The target is an adenylate cyclase from Pseudomonadota, possibly a single domain of the protein.

Target sequence: MNPGIEGIVGMYVKLGELDTLQRMKEHRQNLLDQCVDTAHFSFDVTRSIYRSDLEVIEAGIESLSGEVTGHVDVFNENRIAGWALYDRHPDKRVTIDIYFNGDHVGEVVADQFRKDLLKLNKGDGHHAFMFEPPAGSYQPPLQLEIRAARRKVLKAVTVEPPAVPAEPAMDAEAK

Starting minibinder sequence: SSSEQRLFFYILDLRLEEKYIKPNLEGMDESKKKAVKKFLKQMKKLYKEVEKIYKNKSVEEAEEYLEKSISKIVEEV

Modelled complex:
């Protein structure tokens, strides 16, 4: 096992750098394809190392590139809730990140059971999430972003304060 | 010999990142570029220390140090 490549891939996964990982894969595959034995040299060990590198890179790519489906069911000062799953890897759990006005306010895992998810063929039904905003943090107007798998935006919205009821003159209230 | 070959490929992976993959940083925002550059500097220092441990102690101690140190570096990303 090559700890160096695991570290490099882990760094790119944390940064969400799918394109960079795909270029790493292509480069390693090209190196592997060039490992052709001669009468005087066997590439057996070198091929084994490049195949091991490719396995690590492919796992990182799968972590980032798996199609994610999800929905935010509710967002208010008391809770933010919904679900998310990897379409091709329903046994994995999606990480949900919540941002208020660009600031990271929370991280939860979409691993809670909801029977309706199971009935709708959303994996094993353990794909729900719930986050309770810190007291006082949910203050409209608010730029809300909810991101799944470090990359997919499930919700991006400016939450507005409740509208002031219209008056016959439209602007008759304390303008 | 196989221990030496493994160490060679650890260093090779870093050099491939610097020479063939790192120029593709142009598509990253500035904070990501900074994180990648910091990570590569930390890895370069780490491989120099791993080489010293390998030469002065053992391959097993060098690999243990590498694994522990990489985990800490990745946690900081």
């Amino acid at each position: 096992m090559n700890p160096g490549i695991e570290g490099i891939v882990g760094m790119y996964v944390k940064l969400g750098e799918l394109d960079t990982l795909q270029r790493m894969k292509e480069h390693r595959q090209n190196l592997l394809d060039q490992c052709v034995d001669t009468a005087h040299f066997s590439f057996d060990v070198t091929r084994s190392i490049y195949r091991s590198d490719l396995e690590v890179i492919e796992a990182g790519i799968e972590s980032l590139s798996g199609e994610v489906t999800g929905h935010v069911d509710v967002f208010n000062e008391n809770r933010i809730a919904g679900w998310a799953l990897y379409d091709r890897h329903p046994d994995k759990r999606v990480t949900i990140d919540i941002y208020f006005n660009g600031d990271h306010v929370g991280e939860v895992v979409a691993d809670q059971f909801r029977k309706d998810l199971l009935k709708l063929n959303k994996g094993d039904g353990h794909h729900a999430f719930m986050f309770e905003p810190p007291a006082g943090s949910y203050q409209p107007p608010l730029q809300l972003e909810i991101r799944a798998a470090r990359r997919k935006v499930l919700k991006a919205v400016t939450v507005e304060p409740p509208a002031v009821p219209a008056e016959p003159a439209m602007d008759a209230e304390a303008k | 010999s196989s221990s030496e070959q493994r160490l060679f490929f650890y260093i090779l992976d870093l050099r491939l990142e610097e020479k063939y993959i790192k120029p593709n940083l142009e598509g990253m925002d500035e904070s990501k570029k900074k994180a990648v550059k910091k990570f590569l500097k930390q890895m370069k220092k780490l491989y120099k220390e791993v080489e010293k441990i390998y030469k002065n102690k053992s391959v097993e101690e060098a690999e243990e140090y590498l694994e522990k140190s990489i985990s800490k570096i990745v946690e900081e990303v």

Every gain, loss and neutral result described here, like every structure, is computed rather than measured.

## Mutant 1: K32→M

K32→M is predicted to weaken binding greatly. In the starting design, K32 on the binder's second helix forms a salt bridge with target E17, lies against target L15 and donates a hydrogen bond to that leucine's backbone. Methionine has a similar reach but no charged amino group, and the mutant cannot be placed reliably on the target. The lysine's polar tip probably anchors this edge of the interface.

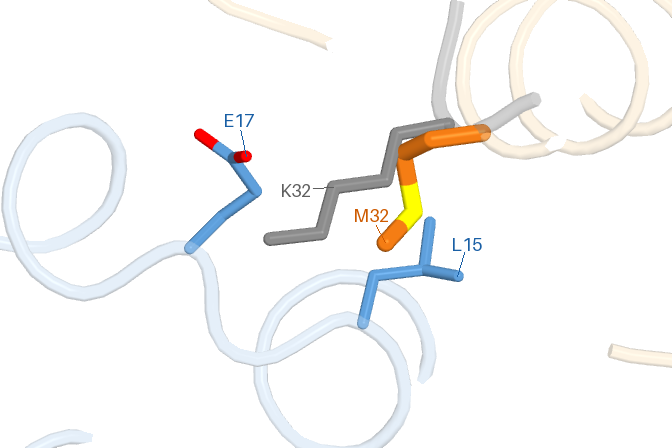
Binder mutation K32→M, with the old side chain in gray, the new one in orange and target residues L15 and E17 in blue. Dashes in these pictures mark polar contacts in a single prediction; a bond that most other predictions lack is treated as absent in the text.

## Mutant 2: V74→Y

With V74→Y, the binder is much less likely to bind, by the model. V74, on its third helix, rests against target G7 and G10, while its backbone accepts a hydrogen bond from target K14. Glycines let a neighboring helix approach closely, so there may be no room for a tyrosine ring. No dependable arrangement of the complex emerges.

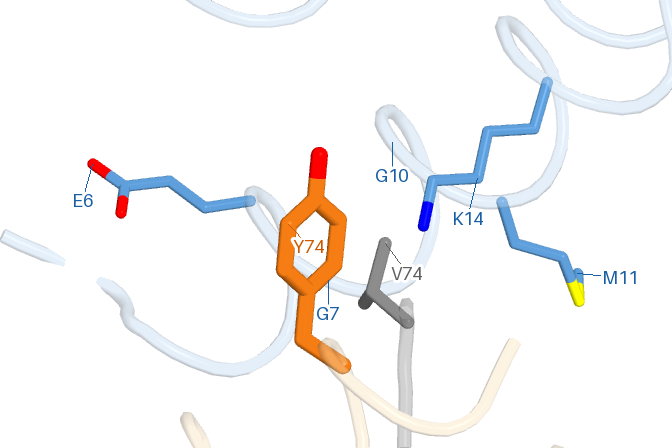
V74→Y beside target E6, G7, G10, M11 and K14.

## Mutant 3: I21→L

The I21→L mutant underperforms in silico. Isoleucine at this position on the binder's first helix contacts target M24, whereas leucine meets target Y12 instead. Binder Y20 gains contact with target R23, and binder V74 with target K14, without making up the difference. Since the two side chains are isomers, the loss presumably reflects shape, although the contacts give no clear cause.

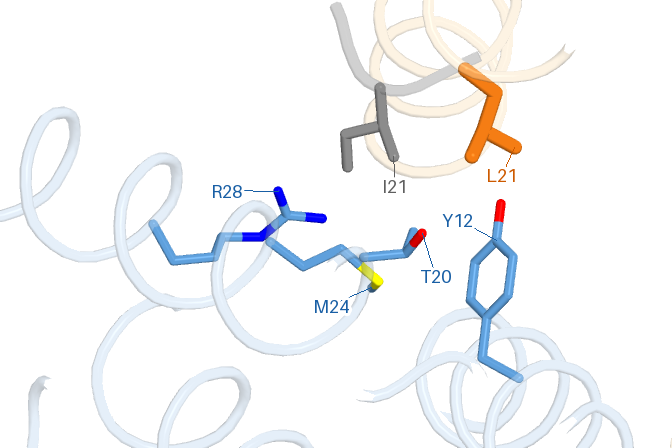
I21→L among target Y12, T20, M24 and R28.

## Mutant 4: F9→Y

F9→Y leaves predicted binding about where it was. The phenylalanine, on the first helix, lies against target T46 and I49. Tyrosine keeps the I49 contact and forms a hydrogen bond with T46, and binder Y10 newly leans on target M1. The added bond may only repay the cost of taking the hydroxyl out of water. The starting sequence remains the best design so far.

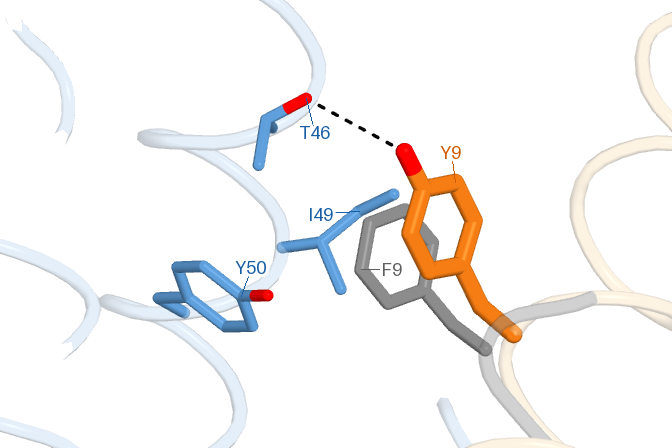
F9→Y with target T46, I49 and Y50.

## Mutant 5: D13→V

D13→V comes out roughly level in the prediction. The binder's aspartate, also on the first helix, makes a hydrogen bond to target N2 and a salt bridge with target R28, but sits near the like charge of target D53. Valine gives up both attraction and repulsion and touches target I5. Elsewhere, binder L14 reaches target I8, and binder V74 loses its backbone bond to target K14. These effects appear to cancel, and D13 stays.

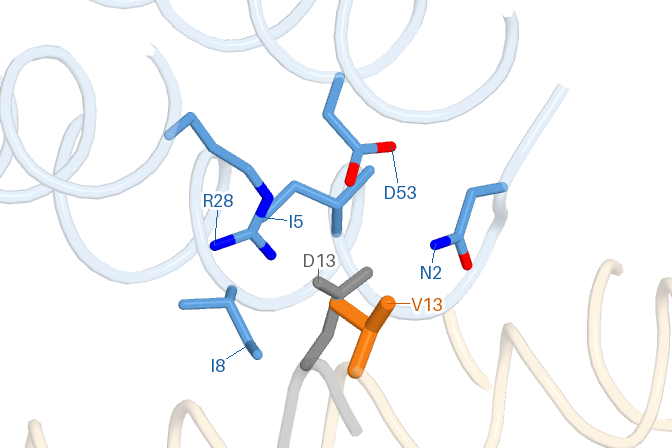
D13→V surrounded by target N2, I5, I8, R28 and D53.

## Mutant 6: V77→N

The V77→N mutant falls far behind in the prediction. V77 is the binder's C-terminal residue, with its side chain against target M11, K14 and L15 and its backbone hydrogen-bonded to K14. With asparagine there, the model finds no convincing way to seat the binder. The backbone bond could in principle survive, so the likelier problem is a polar amide facing a largely nonpolar patch.

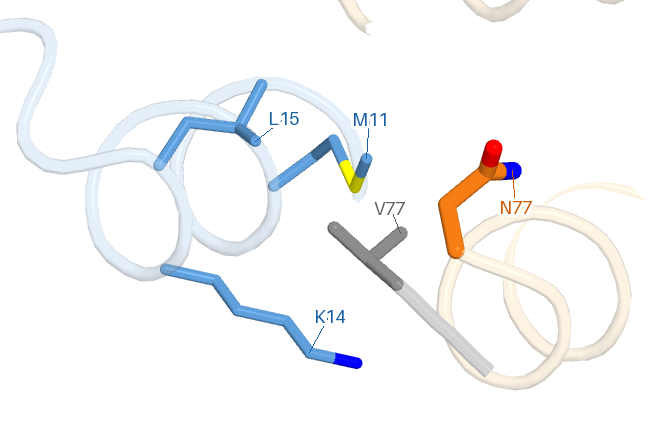
V77→N next to target M11, K14 and L15.

## Mutant 7: F39→D

By the model, F39→D makes the binder far less likely to bind. The ring of F39 extends from the second helix to cover target G7, I8 and M11. Aspartate is much smaller and brings a charge to a surface with no partner for it. Either change could explain why the mutant's position on the target becomes uncertain.

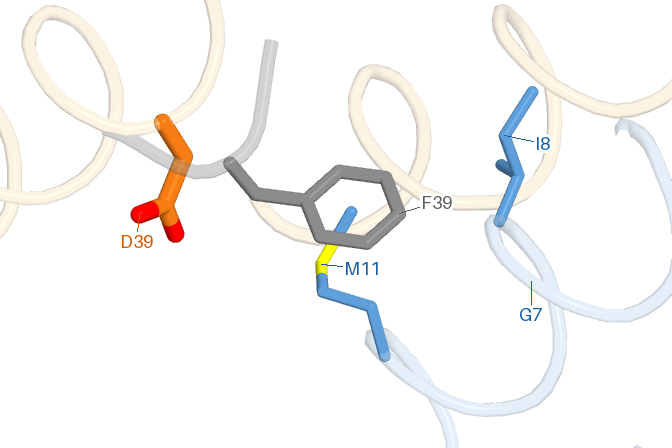
F39→D, with the mutant overlaid on the earlier design's pose, near target G7, I8 and M11.

## Mutant 8: I70→V

I70→V is predicted to strengthen binding. Both isoleucine and valine at this third-helix position contact target P3, so the interactions do not explain the gain. Removing one carbon may let the helix settle more comfortably against the target. This mutant becomes the best design so far and the basis for what follows.

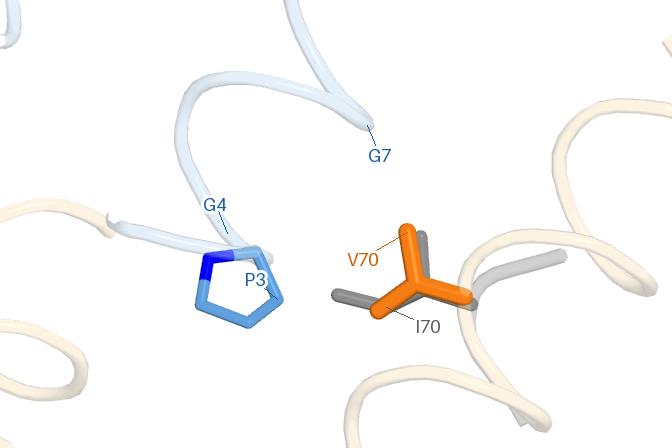
I70→V alongside target P3, G4 and G7.

## Mutant 9: E67→M

Added to the V70 design, E67→M comes out behind in the prediction. The glutamate on the third helix already touches target P3, and methionine does the same without reaching anything new. A more hydrophobic side chain thus brings no evident benefit, but the reason for the decline is unclear. E67 is retained.

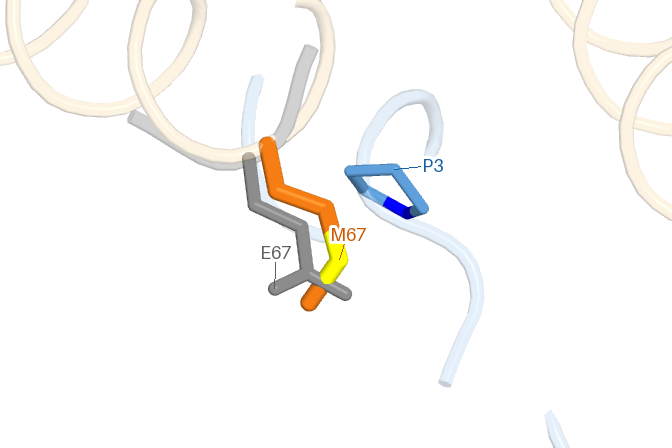
E67→M and target P3.

## Mutant 10: F39→S

F39→S underperforms by a wide margin in silico. Serine is too short to replace the binder's ring over target G7, I8 and M11, and no trustworthy complex results. Because neutral serine fares poorly just as aspartate does, charge alone cannot account for both results. The position seems to need a large nonpolar side chain.

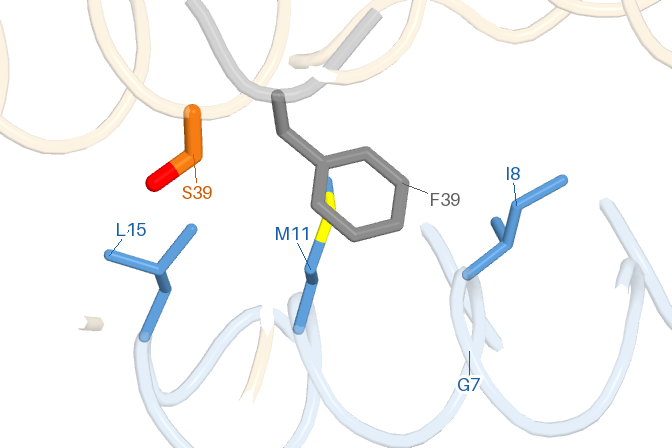
F39→S facing target G7, I8, M11 and L15.

## Mutant 11: K32→Y

Binding is predicted to weaken sharply with K32→Y. In the best design so far, the lysine still links the side chain of target E17 with the backbone of target L15. Tyrosine can donate a hydrogen bond, but it is rigid and uncharged, and the model cannot settle on a binding mode. Together with the methionine result, this suggests a need for positive charge.

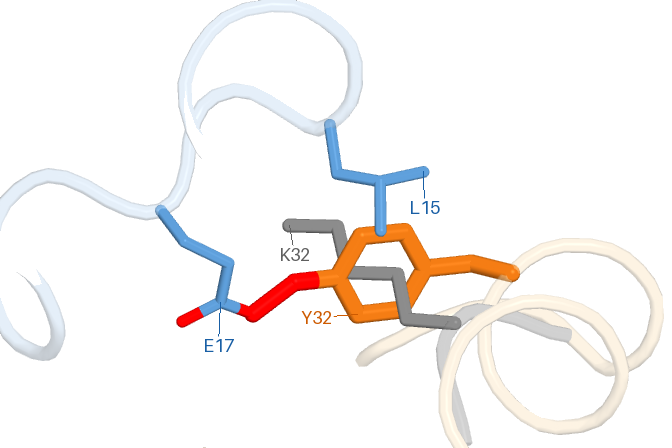
K32→Y near target L15 and E17.

## Mutant 12: K32→R

The K32→R mutant is less likely to bind, by the model. Arginine preserves the salt bridge with target E17 but loses the hydrogen bond to the backbone of target L15, while binder N24 picks up a contact with target T20. The decline is milder than with either uncharged replacement. Charge therefore seems to do much of the work, with lysine's compact tip better suited to serving both partners. K32 stays.

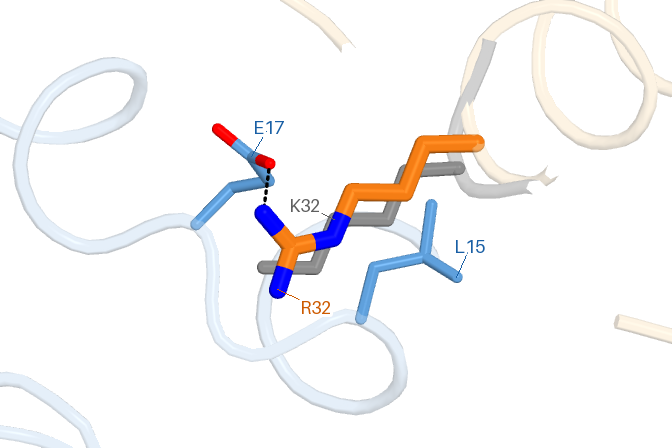
K32→R beside target L15 and E17.

## Mutant 13: V36→T

V36→T comes out far behind in the prediction. Valine, on the second helix, sits against target M11, whereas threonine loses that contact and only grazes target L15. The disturbance spreads: binder A35 leaves target L15, binder Y20 leaves target H27, and binder I21 moves from target Y12 to H27. Binder K22 and P23 gain contacts with target R23 and Y12, respectively. Threonine nearly matches valine in shape, so its hydroxyl is the probable cause, being poorly accommodated on a nonpolar surface.

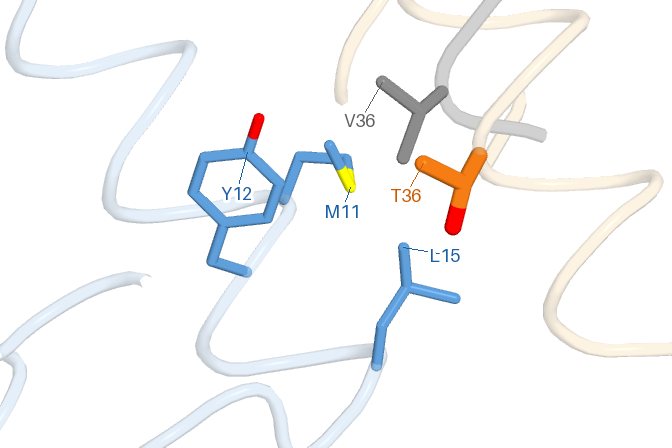
V36→T with target M11, Y12 and L15.

## Mutant 14: E17→L

The binder mutation E17→L outperforms the best design so far in silico. In that design, the first-helix glutamate touches target I8 and forms a salt bridge with target R28. Leucine forfeits the bridge but nestles against target G4, I5 and I8, a nonpolar patch that plausibly suits it better than a carboxylate. Binder F9, Y10 and Y20 gain contacts with target Y50, I49 and I5, respectively, while binder I21, A35 and E67 lose theirs with target Y12, L15 and P3. L17 is carried forward with V70.

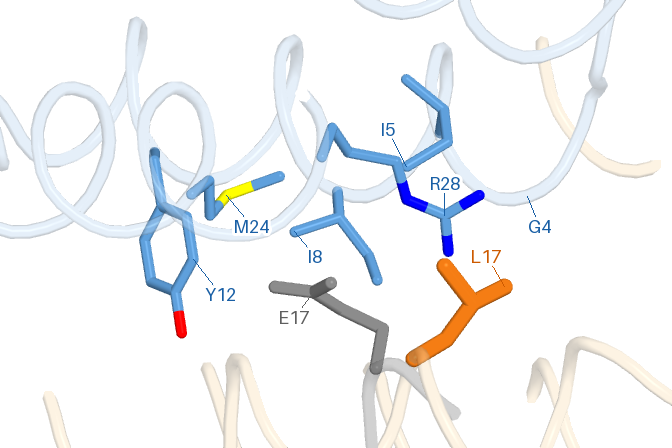
Binder E17→L among target G4, I5, I8, Y12, M24 and R28.

## Mutant 15: Y20→F

With Y20→F, the design is more likely to bind, by the model. The first-helix tyrosine lies among target I5, I8, M24, H27 and R28, with hydrogen bonds to H27 and R28 and another from its backbone to target Y12. Phenylalanine makes none of these bonds and instead rests against target Y12, T20, R23, M24 and H27. Binder N24, M28 and A35 gain contacts with target T20, Y12 and L15, respectively, while binder Y10 and V70 part from target I49 and P3.

Removing the hydroxyl may free the ring to find a better seat, an advantage that apparently outweighs the lost hydrogen bonds. F20 joins L17 and V70 in the best design so far.

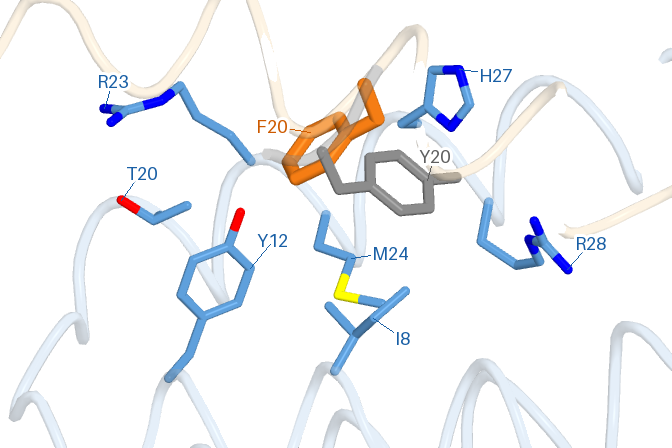
Y20→F surrounded by target I8, Y12, T20, R23, M24, H27 and R28.

## Mutant 16: M28→L

M28→L has little net effect on predicted binding. The methionine, in the loop between the binder's first two helices, touches target Y12 and E17. Leucine keeps only the E17 contact, while binder K32 now also lies against that glutamate. The methionine's contact with Y12 appears dispensable, but the mutation offers no advantage and is not kept.

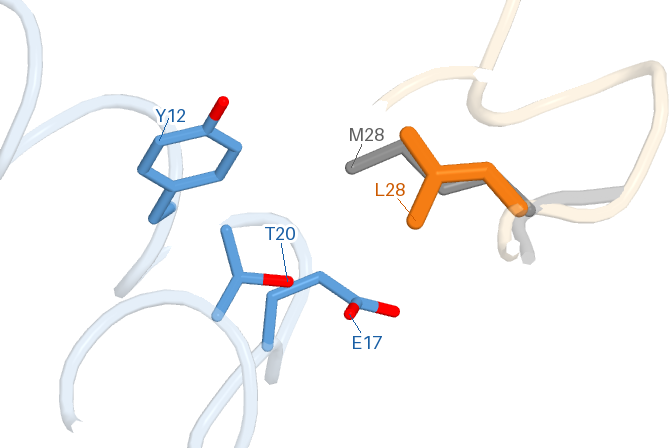
M28→L next to target Y12, E17 and T20.

## Mutant 17: N24→Q

In silico, N24→Q performs about as well as the best design so far. Both amides, at the end of the first helix, touch target T20 and form a hydrogen bond with target R23, although binder F20 loses contact with target Y12 in the mutant. The long, flexible arginine can probably adjust to either length of side chain. N24 remains.

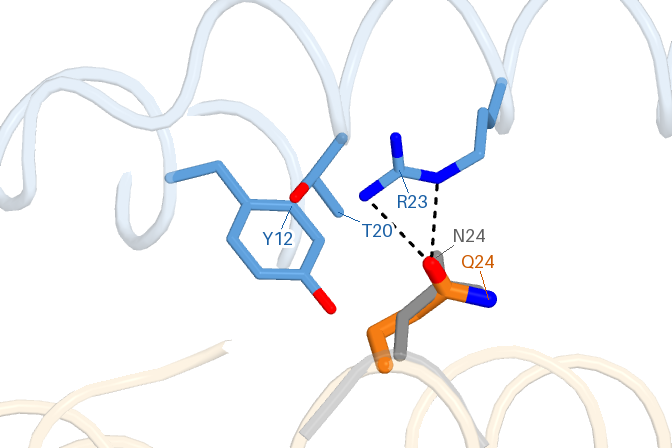
N24→Q with target Y12, T20 and R23.

## Mutant 18: E67→M

In the design carrying L17, F20 and V70, E67→M is essentially neutral in the prediction. The binder's glutamate now only brushes target P3, and methionine restores a fuller contact to no apparent benefit. The same mutation was unfavorable earlier, so its effect depends on the surrounding design. It helps in neither setting, and E67 stays.

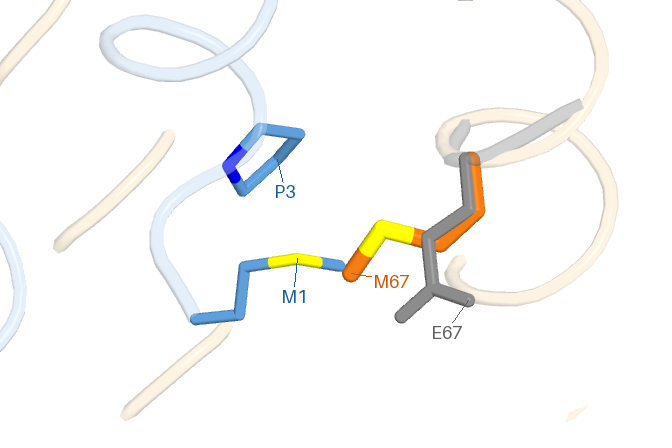
E67→M near target M1 and P3.

## What the target favors

The best design overall carries E17→L/Y20→F/I70→V. It comes out far ahead of the starting design in the prediction, and its interface is modelled with confidence.

Final sequence: SSSEQRLFFYILDLRLLEKFIKPNLEGMDESKKKAVKKFLKQMKKLYKEVEKIYKNKSVEEAEEYLEKSVSKIVEEV

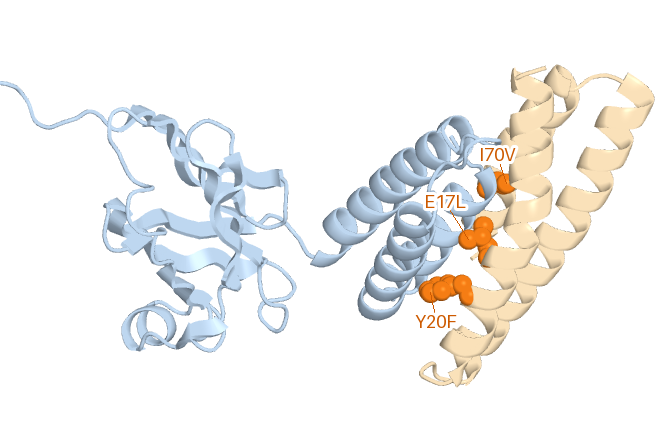
The whole final complex, with the target in pale blue, the binder in pale orange and the side chains that differ from the start as orange spheres.

The predictions favor close nonpolar coverage of the target's N-terminal helix. Binder L17 fits against target G4, I5 and I8, the large ring of binder F39 spans target G7, I8 and M11, and binder V36 and V77 supply compact hydrophobic contacts around target M11 and L15. Valine also suits binder position 74, opposite target G7 and G10, and is preferred to isoleucine at position 70. Toward the target's next helix, phenylalanine at binder position 20 is favored over tyrosine for covering target Y12, T20, R23, M24 and H27. Isoleucine is preferred to leucine at binder position 21, at least in the starting design.

The polar anchor with the clearest support is binder K32, which engages both target E17 and the backbone of target L15, and which even arginine does not fully replace. Binder positions 9, 13, 24 and 28 tolerate the substitutions tried, and methionine at 67 adds nothing. The predictions argue against polar side chains at binder positions 36, 39 and 77, a bulky ring at 74 and loss of the positive charge at 32. Elsewhere, a salt bridge or hydrogen bond can be worth surrendering when a nonpolar side chain fits the surface better.